# A minibinder against a NifU N-terminal domain

The surface this binder covers is a hydrophobic patch bordered by charged side chains and exposed backbone. It belongs to a bacterial NifU N-terminal domain-containing protein, of a family involved in iron-sulfur cluster assembly. Every structure and every effect on binding described here comes from computation, with no experiment behind it.

Target sequence: MNNTLYQEELLEHFKYPRNKKAIANPSFESNLDNPSCGDKVQIQGIITNNVITDLGFSGSGCVISQAAASMLTNHCIGKTVDEVMNLTKDDIFALVGIKLGPTRTKCALLSLQVLQEGLAQQRIKKNT

Starting binder sequence: SEEERAIRRLRSILRNSTVDAALAELIRLGRRFRGNMADYFRVLFAIYTGIDIEESEFRAMVQ

Computed backbone of the complex, before any changes:
């Protein structure tokens, strides 16, 4: 059996989530539901000079969707908007650290979708 | 806590015993715990075994 402390980090993020909080006066806010299991993720953030300086998430859902939101937001604070927009599904799979079935894969990707949609909408609003 | 002891027990079986023993314990825990804690135990099992049991299949197992 595969057994590493890094693989269990996902479960720590579920039990002790990072950035599960509201952001006062956010630069952007984004919400998505996962229709397959009813997961809901909201992400808010503050962008200063093209850098994400703070992120907060909220919502409800399975262990994977909540842990992934915690891991993703923790990973993305301090990065540029462009760096985060360039994240791929393979980057999320590496961050989560385990192989998941198809249903769980959608749960793991929900927070990336929410974050990238929020950043895309903020970029559109800024340019108009 | 009851949850912390259950986590340690399942992890110990996953580290030190067979997949079949770990599955038996997972099923026992699924009868005791519901919601996100039952989901937690399924994820812990998947981390160690590579076997990601679907929720509906798991619910059928724990009947």
């Amino acid at each position: 059996m595969n057994n590493t402390l890094y693989q269990e980090e996902l479960l720590e993020h579920f039990k002790y989530p990072r950035n599960k909080k509201a952001i006062a006066n956010p630069s952007f806010e984004s919400n998505l539901d996962n229709p397959s299991c009813g997961d809901k993720v909201q992400i808010q953030g503050i962008i200063t000079n093209n850098v994400i300086t703070d992120l907060g998430f909220s919502g409800s859902g399975c262990v994977i969707s909540q842990a992934a939101a915690s891991m993703l937001t923790n990973h993305c604070i301090g990065k540029t908007v462009d760096e985060v927009m360039n994240l791929t599904k393979d980057d999320i799979f590496a961050l989560v650290g385990i192989k998941l079935g198809p249903t769980r894969t959608k749960c793991a990707l929900l927070s990336l979708q929410v974050l990238q949609e929020g950043l895309a909408q903020q970029r559109i609003k800024k340019n108009t | 806590s009851e949850e912390e002891r259950a986590i340690r027990r399942l992890r110990s079986i996953l580290r030190n015993s067979t997949v079949d023993a770990a599955l038996a314990e997972l099923i026992r825990l699924g009868r005791r715990f519901r919601g996100n804690m039952a989901d937690y135990f399924r994820v812990l099992f998947a981390i160690y075994t590579g076997i990601d049991i679907e929720e509906s299949e798991f619910r059928a197992m724990v009947q």

Target L11, F14, V63, I64 and I98 form the patch, with E8, K15 and R104 around it. The 63-residue binder lays its helix 3 across this surface, while its helix 1 reaches target E8 and the loop after helix 3 meets target G101, T103 and R104. Each trial alters the working design, meaning the best design so far, and is compared with it.

## The contact face of helix 3

Trial 1. Where D39Y is made, the binder's predicted affinity falls sharply. Binder D39 rests against target V63, hydrogen-bonds to its backbone and forms a salt bridge with target R104. The variant cannot be placed on the target with confidence, so its contacts are unknown. Tyrosine is bulky and uncharged, and probably cannot replace a compact carboxylate here. The starting sequence remains the working design.

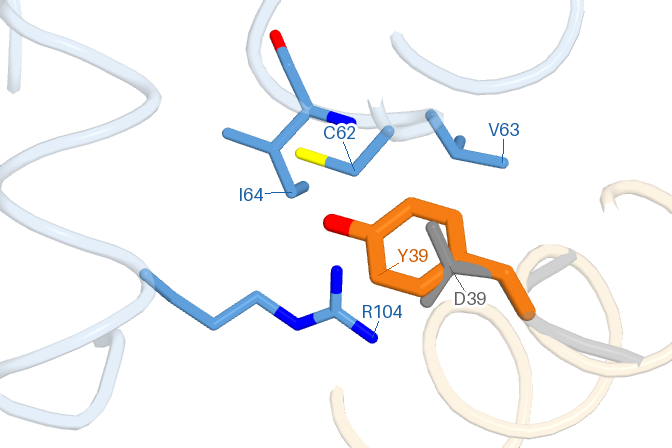
D39Y laid onto the earlier design's pose, with the old side chain gray, the new one orange, and target C62, V63, I64 and R104 blue. Each close-up shows one of several predicted models, with close polar atoms joined by dashes; the text follows the consensus of the predictions, so the two can differ.

Trial 2. Introducing V43M greatly lowers the binder's modelled affinity for the target. Binder V43 nestles among target L11, V63 and I64, and with methionine no dependable binding arrangement emerges. Both side chains are hydrophobic, so the likely problem is shape: a space that suits short, branched valine may not take a longer chain. V43 stays.

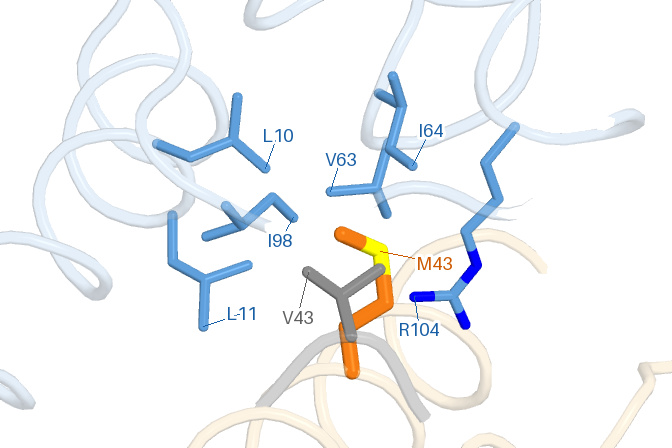
V43M with target L10, L11, V63, I64, I98 and R104.

Trial 3. The binder with L14R and Y48A should bind far less avidly than the working design, according to the prediction. Binder L14, in helix 1, has no lasting target contact, whereas Y48 lies against target E8 and hydrogen-bonds to it. The variant's placement is uncertain. Alanine removes the ring and its hydroxyl, and arginine might disturb the binder's own fold, but the effects cannot be separated. Neither is kept.

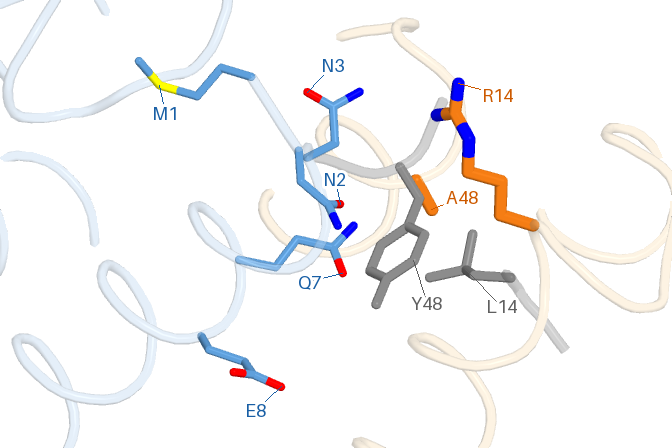
Y48A and L14R with target M1, N2, N3, Q7 and E8.

Trial 4. Where Y40F and L44Q are made together, computed affinity drops steeply. Binder Y40 covers target L11, F14 and K15, and binder L44 touches target E8 and L11. Phenylalanine keeps the ring without its hydroxyl, while glutamine brings a polar amide to a hydrophobic contact. Either could be costly, and there is no trustworthy model of the complex to consult. Both are discarded.

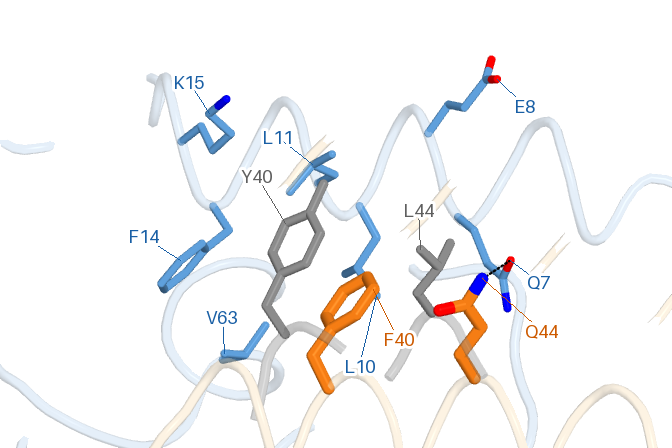
Y40F and L44Q with target Q7, E8, L10, L11, F14, K15 and V63.

## The ends of helix 3 and the neighbouring helix 1

Trial 5. Introducing M37P raises the binder's predicted affinity. Neither methionine nor proline at this position holds a contact with the target. Elsewhere, binder R42 now leans against target R104, and binder E54 gains a hydrogen bond to the backbone of target T103. Proline often suits the first turn of a helix, so it may steady helix 3, though the contacts do not establish that. M37P enters the working design.

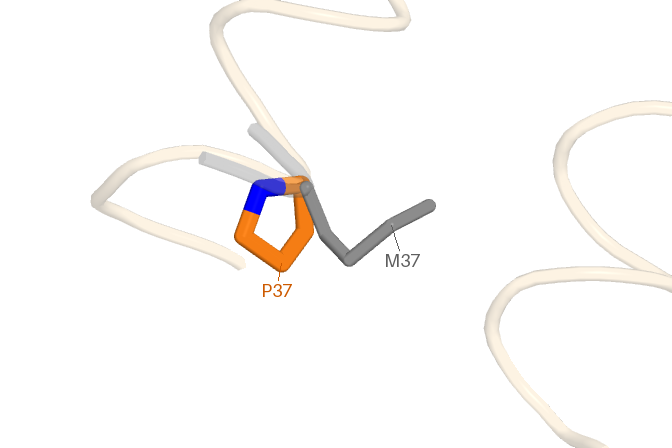
M37P, with no target residue close enough to be drawn.

Trial 6. The binder with Y48L is expected to bind much less avidly than the working design. This time binder position 48 changes alone, and the complex cannot be modelled reliably. Leucine is hydrophobic but has neither tyrosine's flat ring nor the hydroxyl that can bond to target E8. As with the earlier alanine, the likely lesson is that this edge needs more than a nonpolar side chain. Y48 is retained.

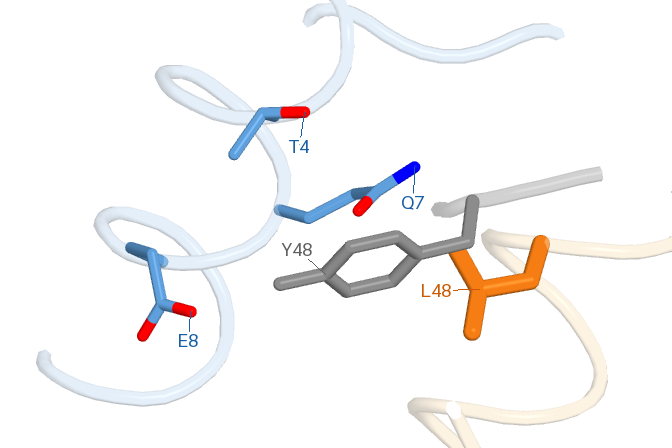
Y48L with target T4, Q7 and E8.

Trial 7. Where E4R and R11E reverse charges in helix 1, predicted affinity plunges. Binder R11 had rested against target E8 in a salt bridge, but E11 pairs with target K15 instead. Binder E4 had grazed that lysine, and R4 holds no contact.

The binder also shifts. Its V43 and L44 reach target F14, and V43 meets target R104, while binder N36, D39 and Y40 stop nestling against target F14, V63 and L11, respectively. The new charge pattern seems to favor a poorer alignment, so a fresh salt bridge need not mean a gain. Both substitutions are dropped.

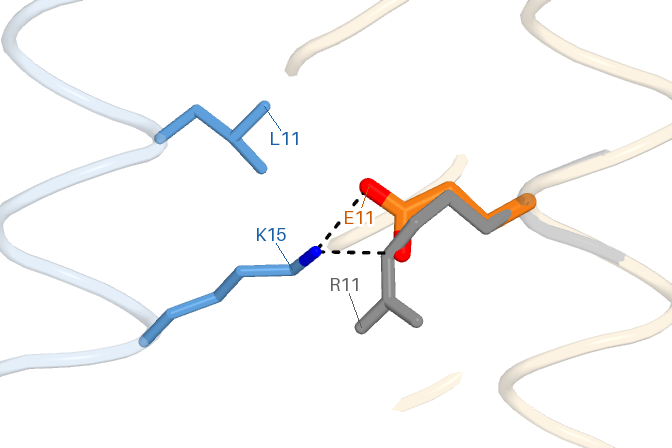
R11E with target L11 and K15, the old binder laid onto the new pose.

## Helix 3, the following loop and the outer helices

Trial 8. Introducing V43Q and I47V cuts the binder's computed affinity severely. Binder V43 sits among target L11, V63 and I64, and binder I47 lies against target Q7, L11 and I98. The variant finds no convincing position on the target. Glutamine, like methionine, may be too long for position 43 and is polar besides, while valine shortens the reach of position 47. Their shares of the loss are unknown, and neither is adopted.

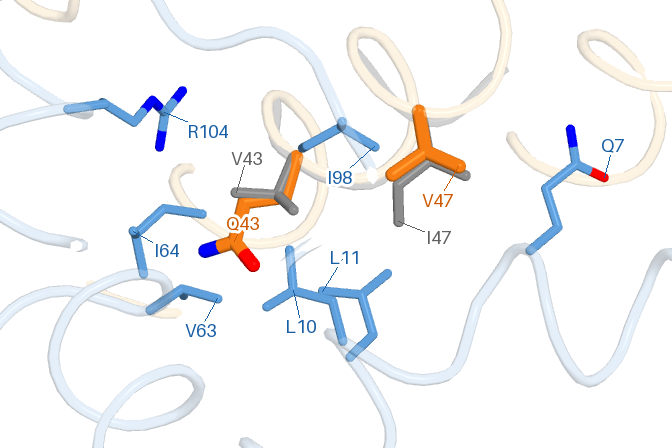
I47V and V43Q laid onto the earlier design's pose, with target Q7, L10, L11, V63, I64, I98 and R104.

Trial 9. The binder with D39V and D52V is predicted to bind far more weakly than the working design. Both binder aspartates form salt bridges with target R104 and hydrogen-bond to target backbone, D39 at V63 and D52 at G101. From its loop, D52 also touches target L100. No reliable complex is obtained. Valine's side chain supplies neither charge nor hydrogen bonds, which plausibly explains the loss without apportioning it. The aspartates stay.

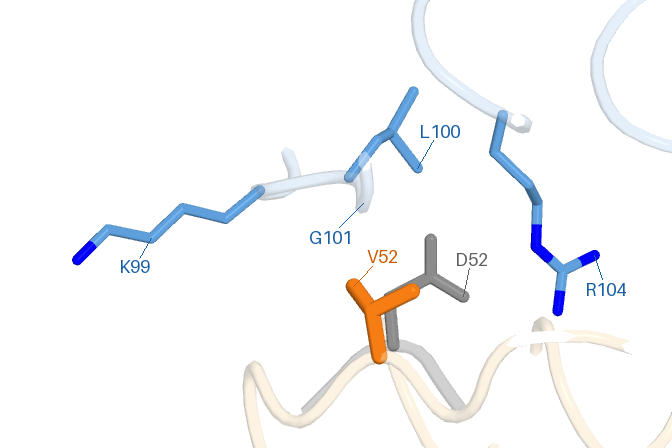
D52V laid onto the earlier design's pose, with target K99, L100, G101 and R104.

Trial 10. Where D20E and S56A are made, the binder's modelled affinity climbs. These positions, in binder helices 2 and 4, have no persistent target contact before or after, though binder E54 now also rests against target T103. Glutamate and alanine generally favor helices more than aspartate and serine do, so a steadier fold is possible, but the contacts say little about the cause. Both join M37P in the working design.

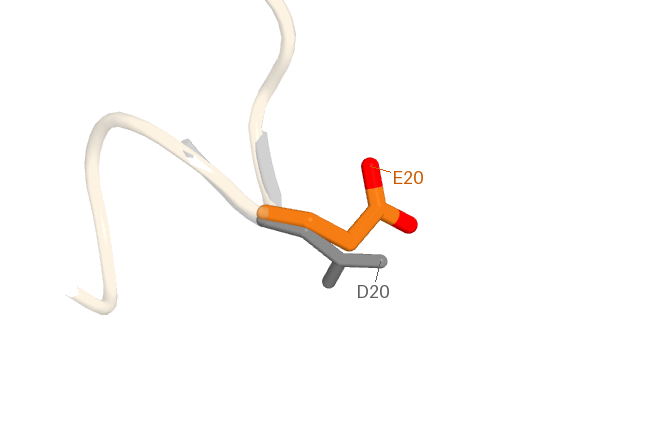
D20E, with no target residue near enough to appear.

## Around target L11 and I98

Trial 11. Introducing R15K and L44V lowers the binder's predicted affinity. Binder R15, in helix 1, only brushes target T4 and E8, and lysine keeps no regular contact. Binder L44 spans target E8 and L11, whereas V44 reaches only L11. Both replacements preserve chemical character but are shorter, suggesting that reach matters at one or both positions. The working design is unchanged.

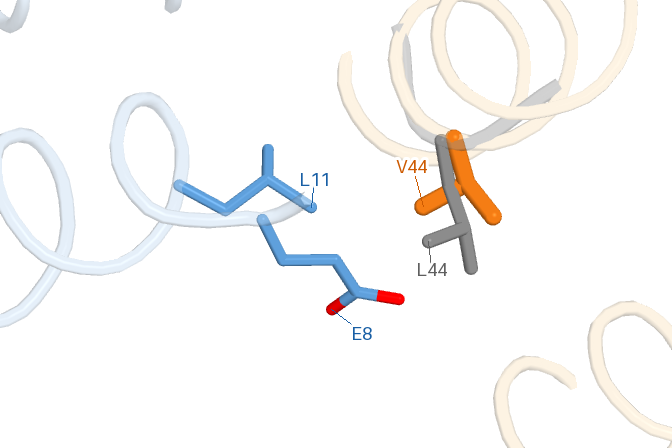
L44V with target E8 and L11.

Trial 12. The binder with A46L is expected to bind more avidly than the working design. Alanine at this helix 3 position scarcely reaches target I98, while leucine settles against it. Some packing disappears elsewhere: binder R42 with target R104, binder D52 with target L100, and binder E54 with target P102. Covering the hydrophobic I98 apparently outweighs those losses, and A46L is carried forward.

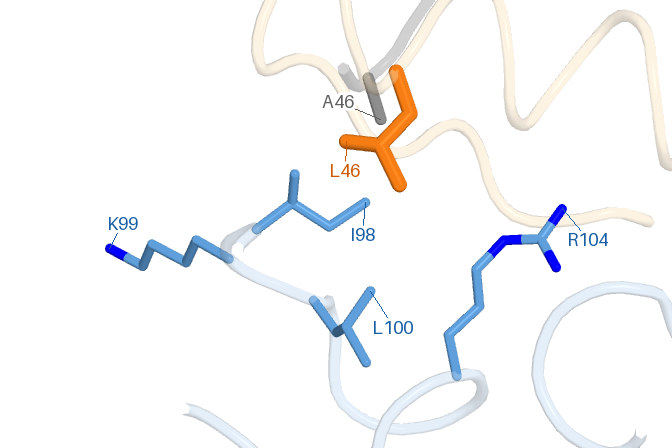
A46L with target I98, K99, L100 and R104.

Trial 13. Where L46Y is made, computed affinity falls a long way. Tyrosine keeps the contact with target I98, extends to target K99 and hydrogen-bonds to its backbone. However, binder D52 loses its hydrogen bond to the backbone of target G101. The larger ring may displace the neighbouring loop interaction, at a cost that its own new contacts do not repay. L46 stays.

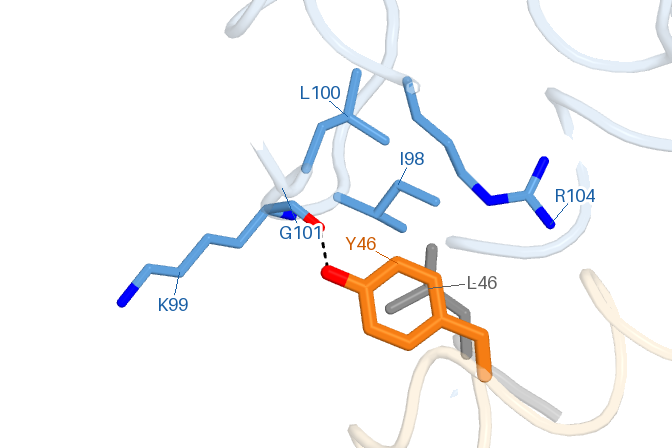
L46Y with target I98, K99, L100, G101 and R104.

## The polar rim

Trial 14. Introducing D39T greatly reduces the binder's predicted affinity, and its position on the target becomes uncertain. Threonine is small and can hydrogen-bond, so it might in principle engage the backbone of target V63, but it cannot form the salt bridge with target R104. Tyrosine, valine and threonine all lack aspartate's charge, which points to the carboxylate as the important feature. D39 is kept.

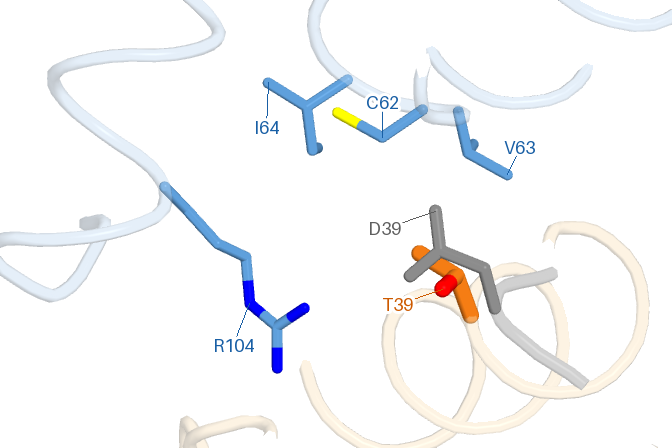
D39T with target C62, V63, I64 and R104.

Trial 15. The binder with E4H and E54Y should, by prediction, bind less avidly than the working design. Binder E4 by now forms a salt bridge with target K15, which histidine replaces with a hydrogen bond and close contact. Binder E54 hydrogen-bonds to target T103, whereas tyrosine merely lies against it. The bond from binder D52 to target G101 also disappears. These polar losses probably outweigh the added packing, though neither substitution is tested alone. Both are set aside.

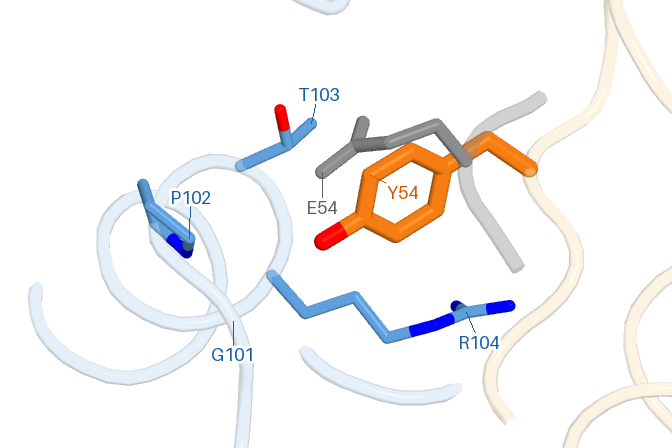
E54Y with target G101, P102, T103 and R104.

Trial 16. Where Y48F and E54D are made, modelled affinity declines steeply. Binder Y48 lies against target Q7 and E8 and hydrogen-bonds to E8, while phenylalanine touches target T4 instead. Binder D54, shorter than glutamate, loses the bond to target T103.

Elsewhere, binder I47 and D52 gain packing with target E8 and G101, respectively, and binder R11 no longer rests against E8. The result fits a need for the tyrosine hydroxyl, but E54D may contribute too. Neither is retained.

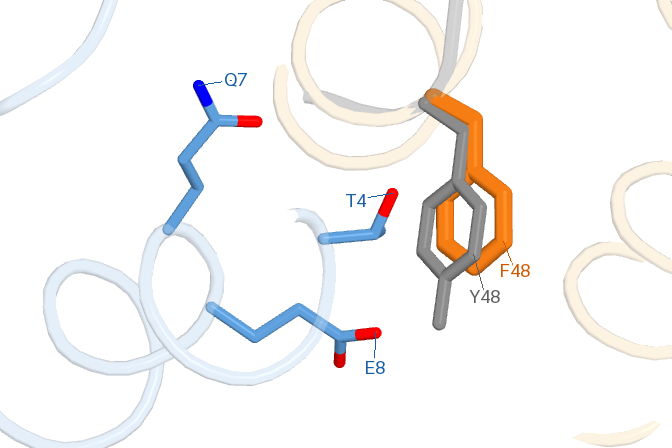
Y48F with target T4, Q7 and E8.

Trial 17. Introducing N36Q and L46I sharply lowers the binder's expected affinity. Binder N36 touches target F14 and hydrogen-bonds to the backbone of target G61, while binder L46 covers target I98. The variant yields no credible bound structure. Glutamine's extra length could misplace the amide, and isoleucine branches closer to the backbone than leucine, so either might spoil a close fit. Both are left out.

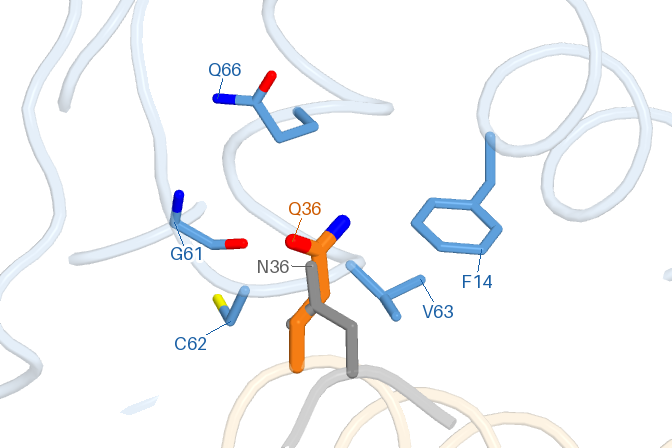
N36Q with target F14, G61, C62, V63 and Q66.

## What this target wants from a binder

The best design overall is the one from trial 12, carrying D20E, M37P, A46L and S56A. It is predicted to bind far better than the starting design, and its interface is modelled with confidence.

Final binder sequence: SEEERAIRRLRSILRNSTVEAALAELIRLGRRFRGNPADYFRVLFLIYTGIDIEEAEFRAMVQ

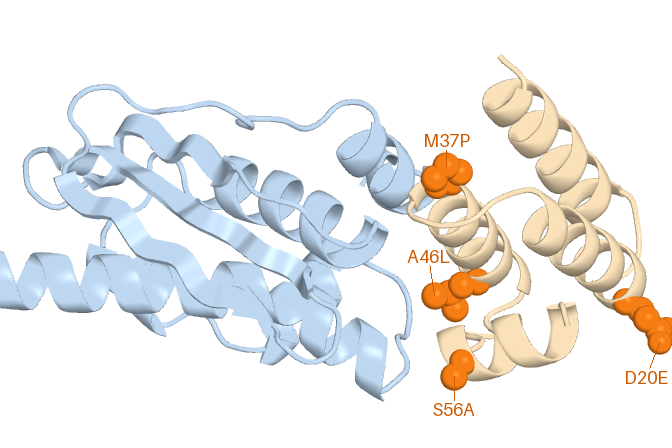
The final complex, with the target pale blue, the binder pale orange, and side chains that differ from the start as orange spheres.

The predictions favor a closely fitted hydrophobic face on binder helix 3: small, branched V43 against target L11, V63 and I64, with Y40, L44 and I47 around target L11, and leucine at 46 against target I98. Away from the interface, they favor binder P37 and the pair E20 and A56, possibly for supporting the fold.

At the rim, they favor carboxylates at binder 39 and 52, which pair with target R104 and bond to nearby backbone. Target E8 is best met by binder Y48 and a positive R11, target K15 by binder E4, target T103 by binder E54, and the backbone of target G61 by binder N36. The evidence is firmest at binder positions 39, 43, 46 and 48, which were each changed alone.

The predictions argue against removing the charge at binder 39, lengthening the side chain at 43, placing tyrosine at 46, replacing tyrosine at 48, or reversing the helix 1 charges together. Even conservative swaps call for caution, because this surface appears to select for length and branching as well as chemistry.